The site on this ribonuclease, from a bacterium of the Terrabacteria group, asks a binder to cope with mixed chemistry on a surface made mostly of loops. Nonpolar side chains lie near exposed backbone and charges of both signs, and any polar group that loses its water needs a new partner.

Target sequence: MPNRTHLQPAYRGRPGEGANSTLPDASVASSAQSSTTDLRAPSGMPVVLAQDLPPEAQETIDLIHQGGPFPFSKDGSTFQNREGLLPAESMGYYAEYTVITPGSSDRGARRIVAGAKGELYYTADHYASFSWVEE

Starting nanobody (VHH) sequence: EVQLVESGGGLVQAGGSLRLSCAASGFTDNNDVMYWYRQAPGKQRVVVASISPSGGTYYSNSVKGRFTISRDNAKNTVYLQMNSLKPEDTAVYYCAREVDDPDSDDLHWGQGTQVTVSS

Structure prediction before any mutation:
């Protein structure tokens, strides 16, 4: 008898189409406008507190805020987001930074990717997945 | 053939100084970042300093202010001046250099030189 096949990979792989709803927060007319404190994690992306990241990731975040200097020549290079796992942005919006992995014989797989508006994303698997970093 | 050979390690008293050297050969130019790593007993190997071809430097927080990396491109040599040494600086120190492949995260490694800081 023909079998019943349960097939079907439940397909849901989607490139990281950013759910970057851009509703700006209301601001008081008498104060300076600031949009960096209104950043939000992309819909469906895991969130991690910066303080819960490995110490090496926290050091990378500190270096990013200081403007360097950075340990590797590729630190600060454009991250092209070719798989679209991060919200779609113009070329040059994202920069990638090494998170030092003790014991690695190369740069390792851990990175911080920074967006031009101050977003921070963490990957431990060489850009195969990301978490939003909440400072 | 690419080679990195460290020298200058040894035994030194706490508070003392050492200067490590890393002679590089088999490279076609000096356009790559050079590194010093260390591996302390029972610990994993970590970067402690780097220097770009233009002389820009990075230091880990554990050595900042005490160690100075420098390079002499005419001799294809990178140096690590280590001052105010502490017992915690005891490690095998490795020189490393970027591979000449912009798509690779690999490094070329030396064989290491032992530094022992006695209290």
């Amino acid at each position: 008898m023909p079998n019943r096949t349960h097939l079907q990979p439940a397909y849901r792989g989607r490139p990281g189409e950013g759910a970057n709803s851009t509703l700006p927060d209301a601001s008081v007319a008498s104060s300076a406008q600031s949009s960096t404190t209104d950043l939000r994690a992309p819909s469906g992306m895991p969130v991690v507190l910066a303080q819960d990241l490995p110490p090496e990731a926290q050091e990378t975040i500190d270096l990013i805020h200081q403007g360097g200097p950075f340990p590797f020549s590729k630190d600060g290079s454009t991250f092209q987001n070719r798989e679209g796992l991060l919200p779609a942005e113009s070329m040059g919006y994202y920069a990638e930074y090494t998170v030092i992995t003790p014991g690695s014989s190369d740069r390792g797989a851990r990175r911080i990717v920074a967006g031009a508006k101050g977003e921070l994303y963490y990957t431990a698997d060489h850009y195969a997945s990301f978490s939003w970093v909440e400072e | 053939e690419v080679q990195l050979v460290e020298s200058g390690g040894g035994l030194v008293q706490a508070g003392g100084s050492l200067r490590l050297s890393c002679a590089a050969s088999g490279f076609t130019d000096n356009n790559d970042v050079m590194y010093w790593y260390r591996q302390a007993p029972g610990k994993q190997r970590v970067v402690v300093a780097s220097i770009s071809p233009s002389g820009g430097t990075y230091y880990s927080n554990s050595v900042k202010g005490r160690f100075t990396i420098s390079r002499d491109n005419a001799k294809n040599t990178v140096y690590l001046q280590m001052n105010s040494l502490k017992p915690e600086d005891t490690a095998v120190y490795y020189c490393a250099r970027e591979v000449d492949d912009p798509d690779s995260d690999d490094l070329h490694w030396g064989q290491g030189t032992q530094v022992t800081v006695s209290s």

Residues are numbered sequentially along each chain, with no antibody numbering scheme. All structures were computer models, and the effects on binding were predicted from them rather than measured. Each trial was made from, and compared with, the current lead, initially the starting nanobody.

## Trial 1: Positions 50, 58 and 107

Changing the binder's Ser50 to Gly, Tyr58 to Arg and Leu107 to Phe was predicted to be deleterious. In CDR2, Ser50 had hydrogen-bonded to the backbone of target Pro71, and Tyr58 had rested against target Leu63, Phe70 and Pro71. Leu107 in CDR3 had only grazed target Ser105. The variant could not be placed reliably, so its contacts were unknown. Losing a hydrogen bond and bringing charge to a nonpolar patch were plausible costs, but neither was isolated.

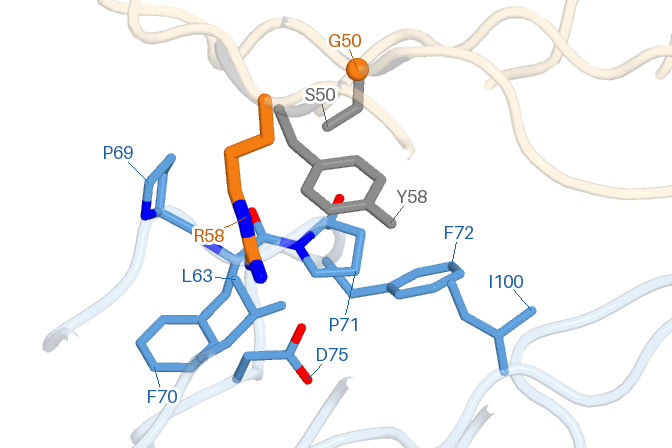
Tyr58 to Arg and Ser50 to Gly are overlaid on the earlier pose near target Leu63, Phe70 and Pro71, with old side chains gray, new ones orange and target residues blue. The close-ups each come from a single predicted structure, whose polar contacts are dashed; the text counts only contacts that most of the models share.

## Trial 2: Position 58

Tyr58 to Trp in the binder was predicted to be strongly beneficial, and this variant became the current lead. Tryptophan kept the contacts with target Phe70 and Pro71 and exchanged Leu63 for Ile100. Its larger ring system probably covered this nonpolar surface better by spanning two target loops.

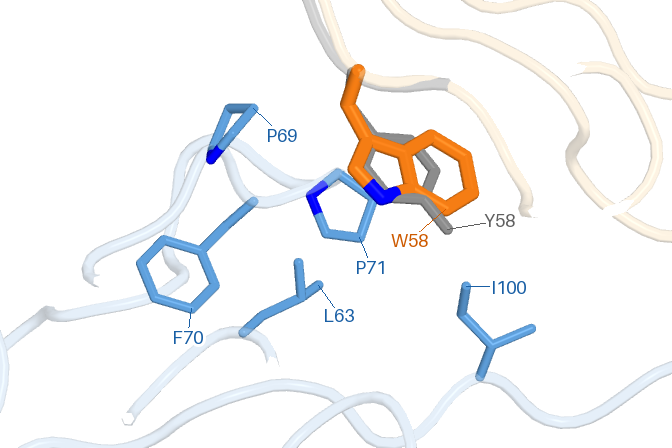
Tyr58 to Trp is shown with target Leu63, Phe70, Pro71 and Ile100.

## Trial 3: Position 105

A strongly deleterious effect was predicted for Asp105 to Asn in CDR3. Aspartate had formed salt bridges with target Lys74, Arg107 and Arg111. Asparagine lay against target Asp106 and Arg107 and hydrogen-bonded to the latter, but the salt bridges were gone. Since the two side chains are similar in size, the missing negative charge was the likely cause.

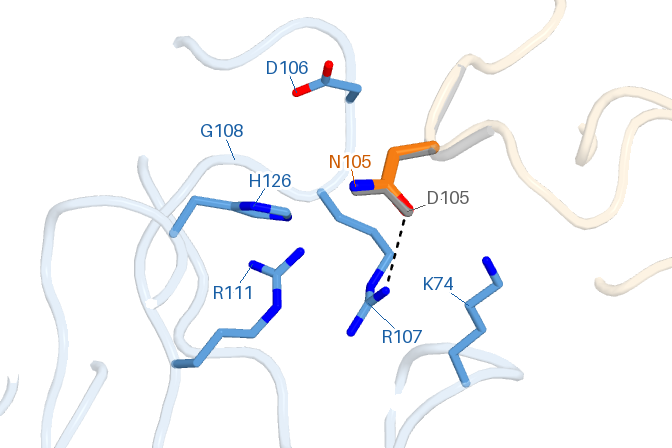
Asp105 to Asn is shown among target Lys74, Asp106, Arg107 and Arg111.

## Trial 4: Position 57

Thr57 to Trp in CDR2 was predicted to be neutral and was not kept. Threonine had brushed target Pro69, and tryptophan made only glancing contact with Pro69 and Gly16. Extra bulk at this edge apparently found little surface to cover.

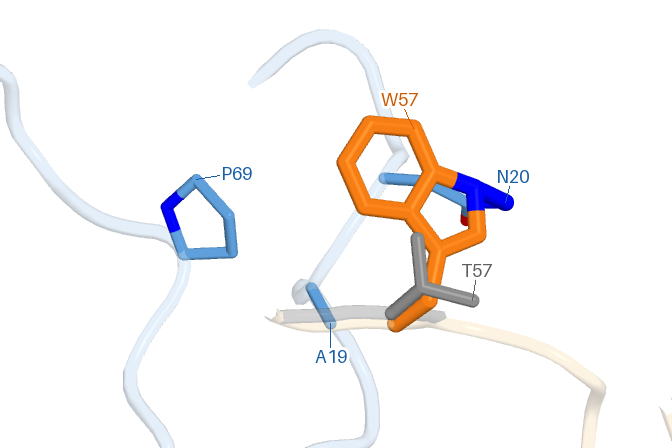
Thr57 to Trp appears beside target Ala19, Asn20 and Pro69.

## Trial 5: Positions 32, 56 and 106

Together, the binder substitutions Asp32 to Lys, Gly56 to Thr and Asp106 to Ala were predicted to be beneficial, and all three entered the current lead. Position 32 in CDR1 had no consistent target contact before or after. In CDR2, Thr56 lightly touched target Pro69, while Ser50 gained packing against target Pro71. Ala106 in CDR3 removed a negative charge that had sat near the target's own Asp106. Relief of that repulsion may have helped, although no substitution could be credited individually.

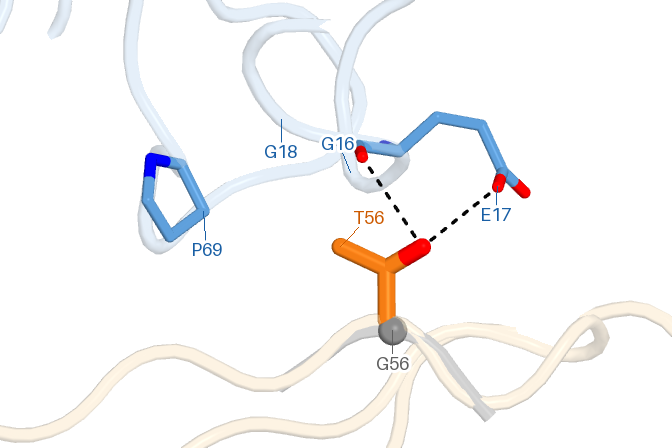
Gly56 to Thr is shown near target Gly16, Glu17, Gly18 and Pro69.

## Trial 6: Position 105

Replacing binder Asp105 with Arg was predicted to be strongly deleterious. Arginine formed a salt bridge with target Asp106, hydrogen-bonded to the backbone of Gly108 and reached His126. However, it gave up the salt bridges to target Lys74, Arg107 and Arg111 and put positive charge near Arg111. Binder Val46 also lost contact with target Pro102. As with asparagine, the new contacts seemed unable to replace an anion in this basic cluster.

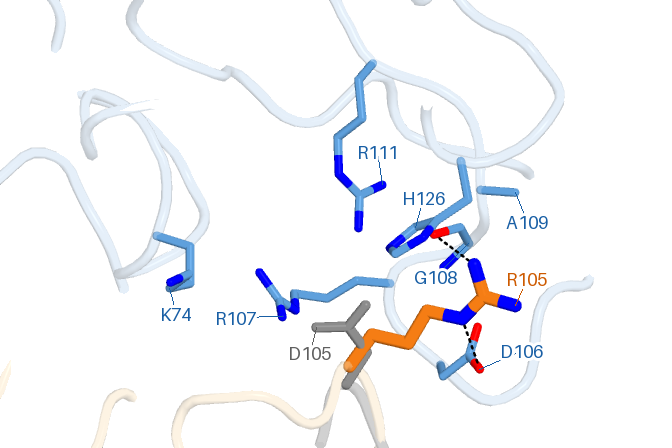
Asp105 to Arg is drawn with target Lys74, Asp106, Arg107, Gly108, Arg111 and His126.

## Trial 7: Position 58

For binder Trp58 to Phe, the prediction was strongly deleterious. Phenylalanine met target Leu63, Phe70 and Pro71 but missed Ile100, and binder Ser50 lost its packing against target Pro71. Binder Tyr35 and Glu98 gained hydrogen bonds to the backbone of target Pro71 and Ser73, respectively, which apparently did not offset the smaller ring.

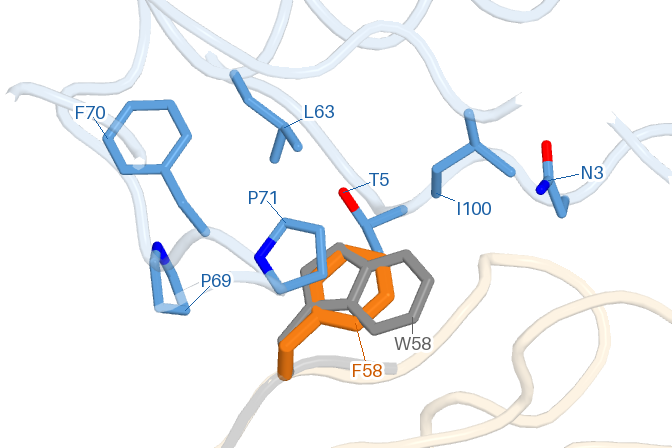
Trp58 to Phe appears with target Leu63, Phe70, Pro71 and Ile100.

## Trial 8: Position 58

Returning binder Trp58 to Tyr was predicted to be deleterious, so tryptophan stayed. Tyrosine held target Phe70 and Pro71 without reaching Ile100, and binder Ser50 again lost its packing. Both smaller rings thus pointed to the value of tryptophan's reach, though the contacts did not clearly explain why phenylalanine cost more.

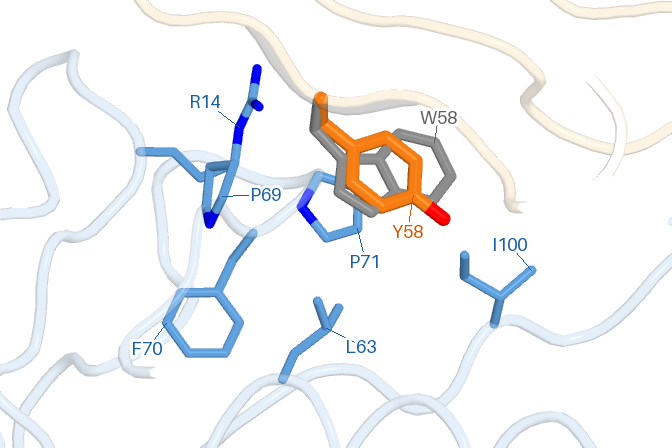
Trp58 to Tyr is shown beside target Leu63, Phe70, Pro71 and Ile100.

## Trial 9: Position 33

Val33 to Trp in CDR1 was predicted to be beneficial and was carried into the current lead. Valine had contacted only target Ser73, whereas tryptophan lay along Pro71, Phe72 and Ser73. Broader coverage of this loop probably accounted for the gain, which came even though binder Ser50 stopped packing against target Pro71.

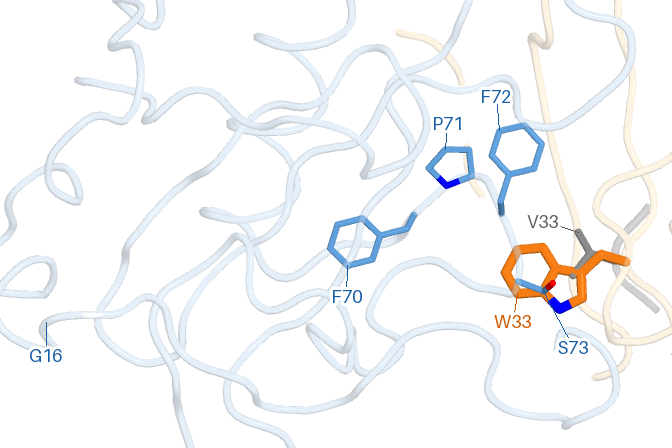
Val33 to Trp is drawn alongside target Pro71, Phe72 and Ser73.

## Trial 10: Positions 35, 98 and 103

The combination of Tyr35 to Lys, Glu98 to Thr and Asp103 to Gly in the binder was predicted to be strongly deleterious. Tyr35 in CDR1 had leaned on target Phe72. In CDR3, Glu98 had hydrogen-bonded to target Ser73, and Asp103 had skimmed target Lys74. Modelling gave no trustworthy arrangement for the new complex. Disturbing several contacts with one loop may have been responsible, but the individual effects could not be separated.

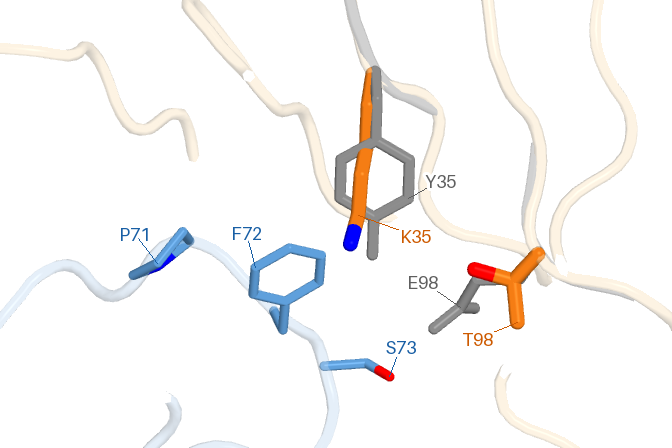
Tyr35 to Lys and Glu98 to Thr are overlaid on the earlier pose beside target Pro71, Phe72 and Ser73.

## Trial 11: Positions 98, 99 and 106

In CDR3, Glu98 to Asp, Val99 to Pro and Ala106 to Gly were jointly predicted to be neutral, leaving the current lead unchanged. The shorter Asp98 still hydrogen-bonded to target Ser73, position 99 remained without a stable partner, and Gly106, like alanine, only grazed target Asp106. Binder Ser104 gained a backbone hydrogen bond to target Lys74, while binder Asp105 lost packing against target Arg107. These small shifts may have cancelled out.

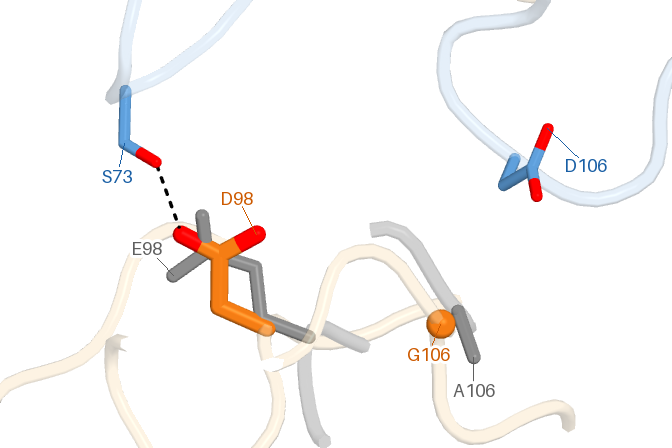
Glu98 to Asp and Ala106 to Gly are shown with target Ser73 and Asp106.

## Trial 12: Positions 32, 98 and 106

A neutral effect was predicted for binder Lys32 to Asn, Glu98 to Asp and Ala106 to Phe, and none was retained. Position 32 still had no lasting contact, Asp98 preserved the bond to target Ser73, and Phe106 left its faint contact with target Asp106 to rest against Met1. New hydrogen bonds linked binder Tyr35, Ser104 and Asp105 to target Ser73, Lys74 and His126, respectively. The contacts did not explain why these additions brought no gain.

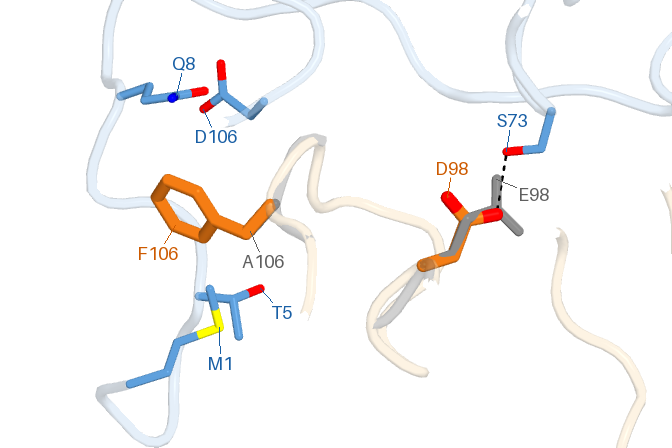
Ala106 to Phe and Glu98 to Asp appear near target Met1, Ser73 and Asp106, with the old binder overlaid on the new pose.

## Trial 13: Position 33

Changing binder Trp33 to Phe was predicted to be neutral, and the current lead kept tryptophan. Phenylalanine covered the same target residues, Pro71, Phe72 and Ser73, and binder Ser50 regained packing against target Pro71. A single aromatic ring seemed sufficient here.

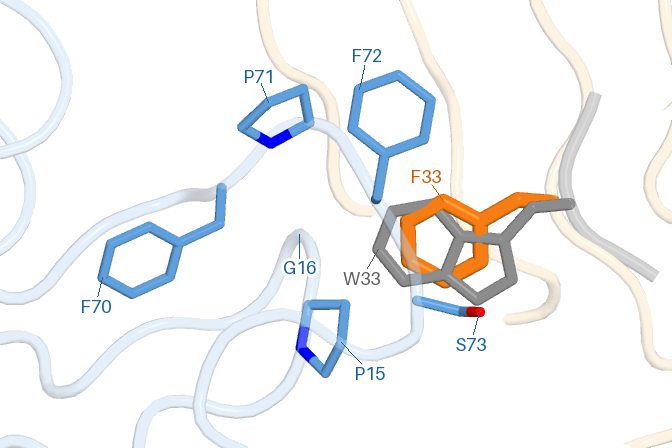
Trp33 to Phe is shown alongside target Pro71, Phe72 and Ser73.

## Trial 14: Position 33

Binder Trp33 to Leu was predicted to be deleterious. Leucine retained target Phe72 and Ser73 but lost Pro71, and renewed packing there by binder Ser50 apparently did not compensate. Valine had also missed Pro71, suggesting that position 33 benefited from an aromatic face broad enough to reach it.

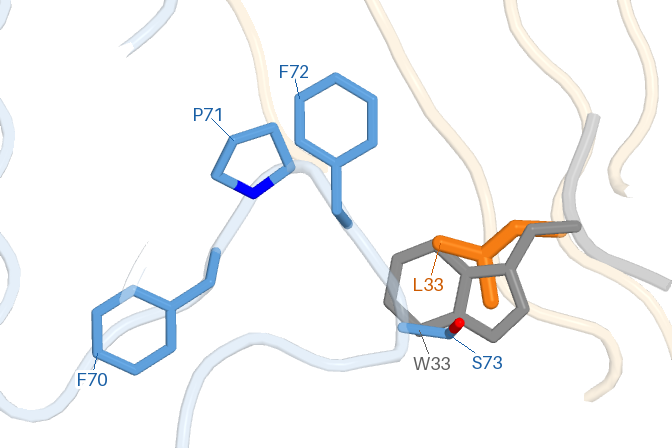
Trp33 to Leu appears with target Phe70, Pro71, Phe72 and Ser73.

## Trial 15: Position 54

The predicted effect of Ser54 to Thr in CDR2 was neutral, and serine remained. Neither side chain engaged the target consistently, so the added methyl group probably had nothing to act on.

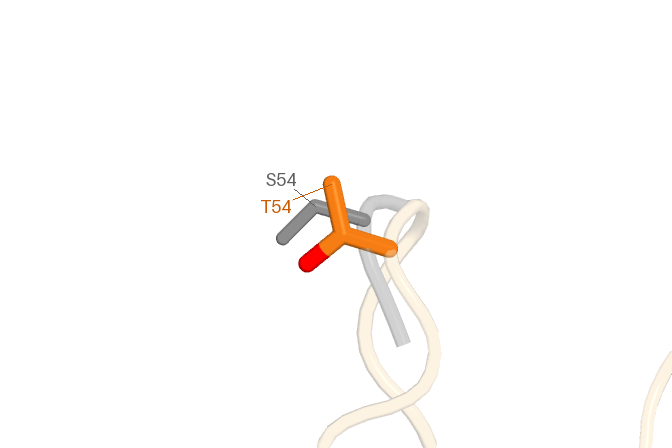
Ser54 to Thr is shown with no target residue close enough to draw.

## The best design and the target's preferences

The best design overall came from trial 9 and carried Asp32 to Lys, Val33 to Trp, Gly56 to Thr, Tyr58 to Trp and Asp106 to Ala. Its predicted binding was far better than that of the starting nanobody, and its interface was modelled with confidence.

Final sequence: EVQLVESGGGLVQAGGSLRLSCAASGFTDNNKWMYWYRQAPGKQRVVVASISPSGTTWYSNSVKGRFTISRDNAKNTVYLQMNSLKPEDTAVYYCAREVDDPDSDALHWGQGTQVTVSS

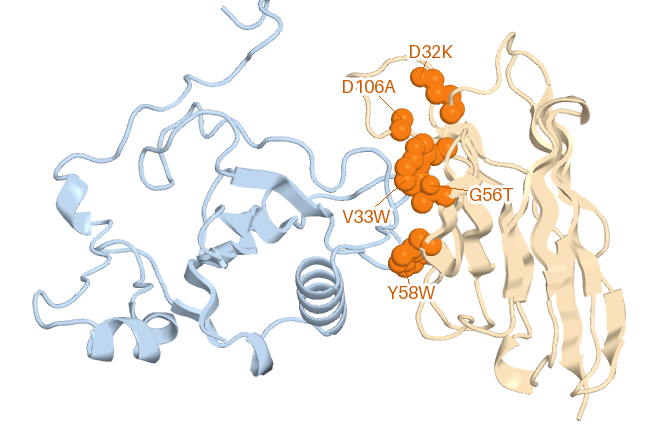
The whole final complex is shown with the target pale blue, the binder pale orange and side chains that differ from the start as orange spheres.

The predictions favored aromatic coverage of the target loop from Phe70 to Ser73, paired with an anion at the basic cluster. On the binder, this meant tryptophan at 58 to reach target Ile100, tryptophan or phenylalanine at 33 to reach target Pro71, and aspartate at 105 to face target Lys74, Arg107 and Arg111.

Binder Tyr35, Ser50 and Glu98 supported the same loop, though none was varied alone, and aspartate appeared acceptable at 98. Framework residues Gln44 to Val47 and Trp109 contacted the target stretch from Ile100 to Ser105, but their preferences went untested. Binder positions 54 and 57 tolerated the substitutions tried without gain, and several uncharged residues were accommodated at 106 in combined changes.

The predictions argued against smaller rings at binder position 58, valine or leucine at 33, and a neutral or positive side chain at 105. More tentatively, they favored keeping negative charge at binder position 106 away from the target's Asp106.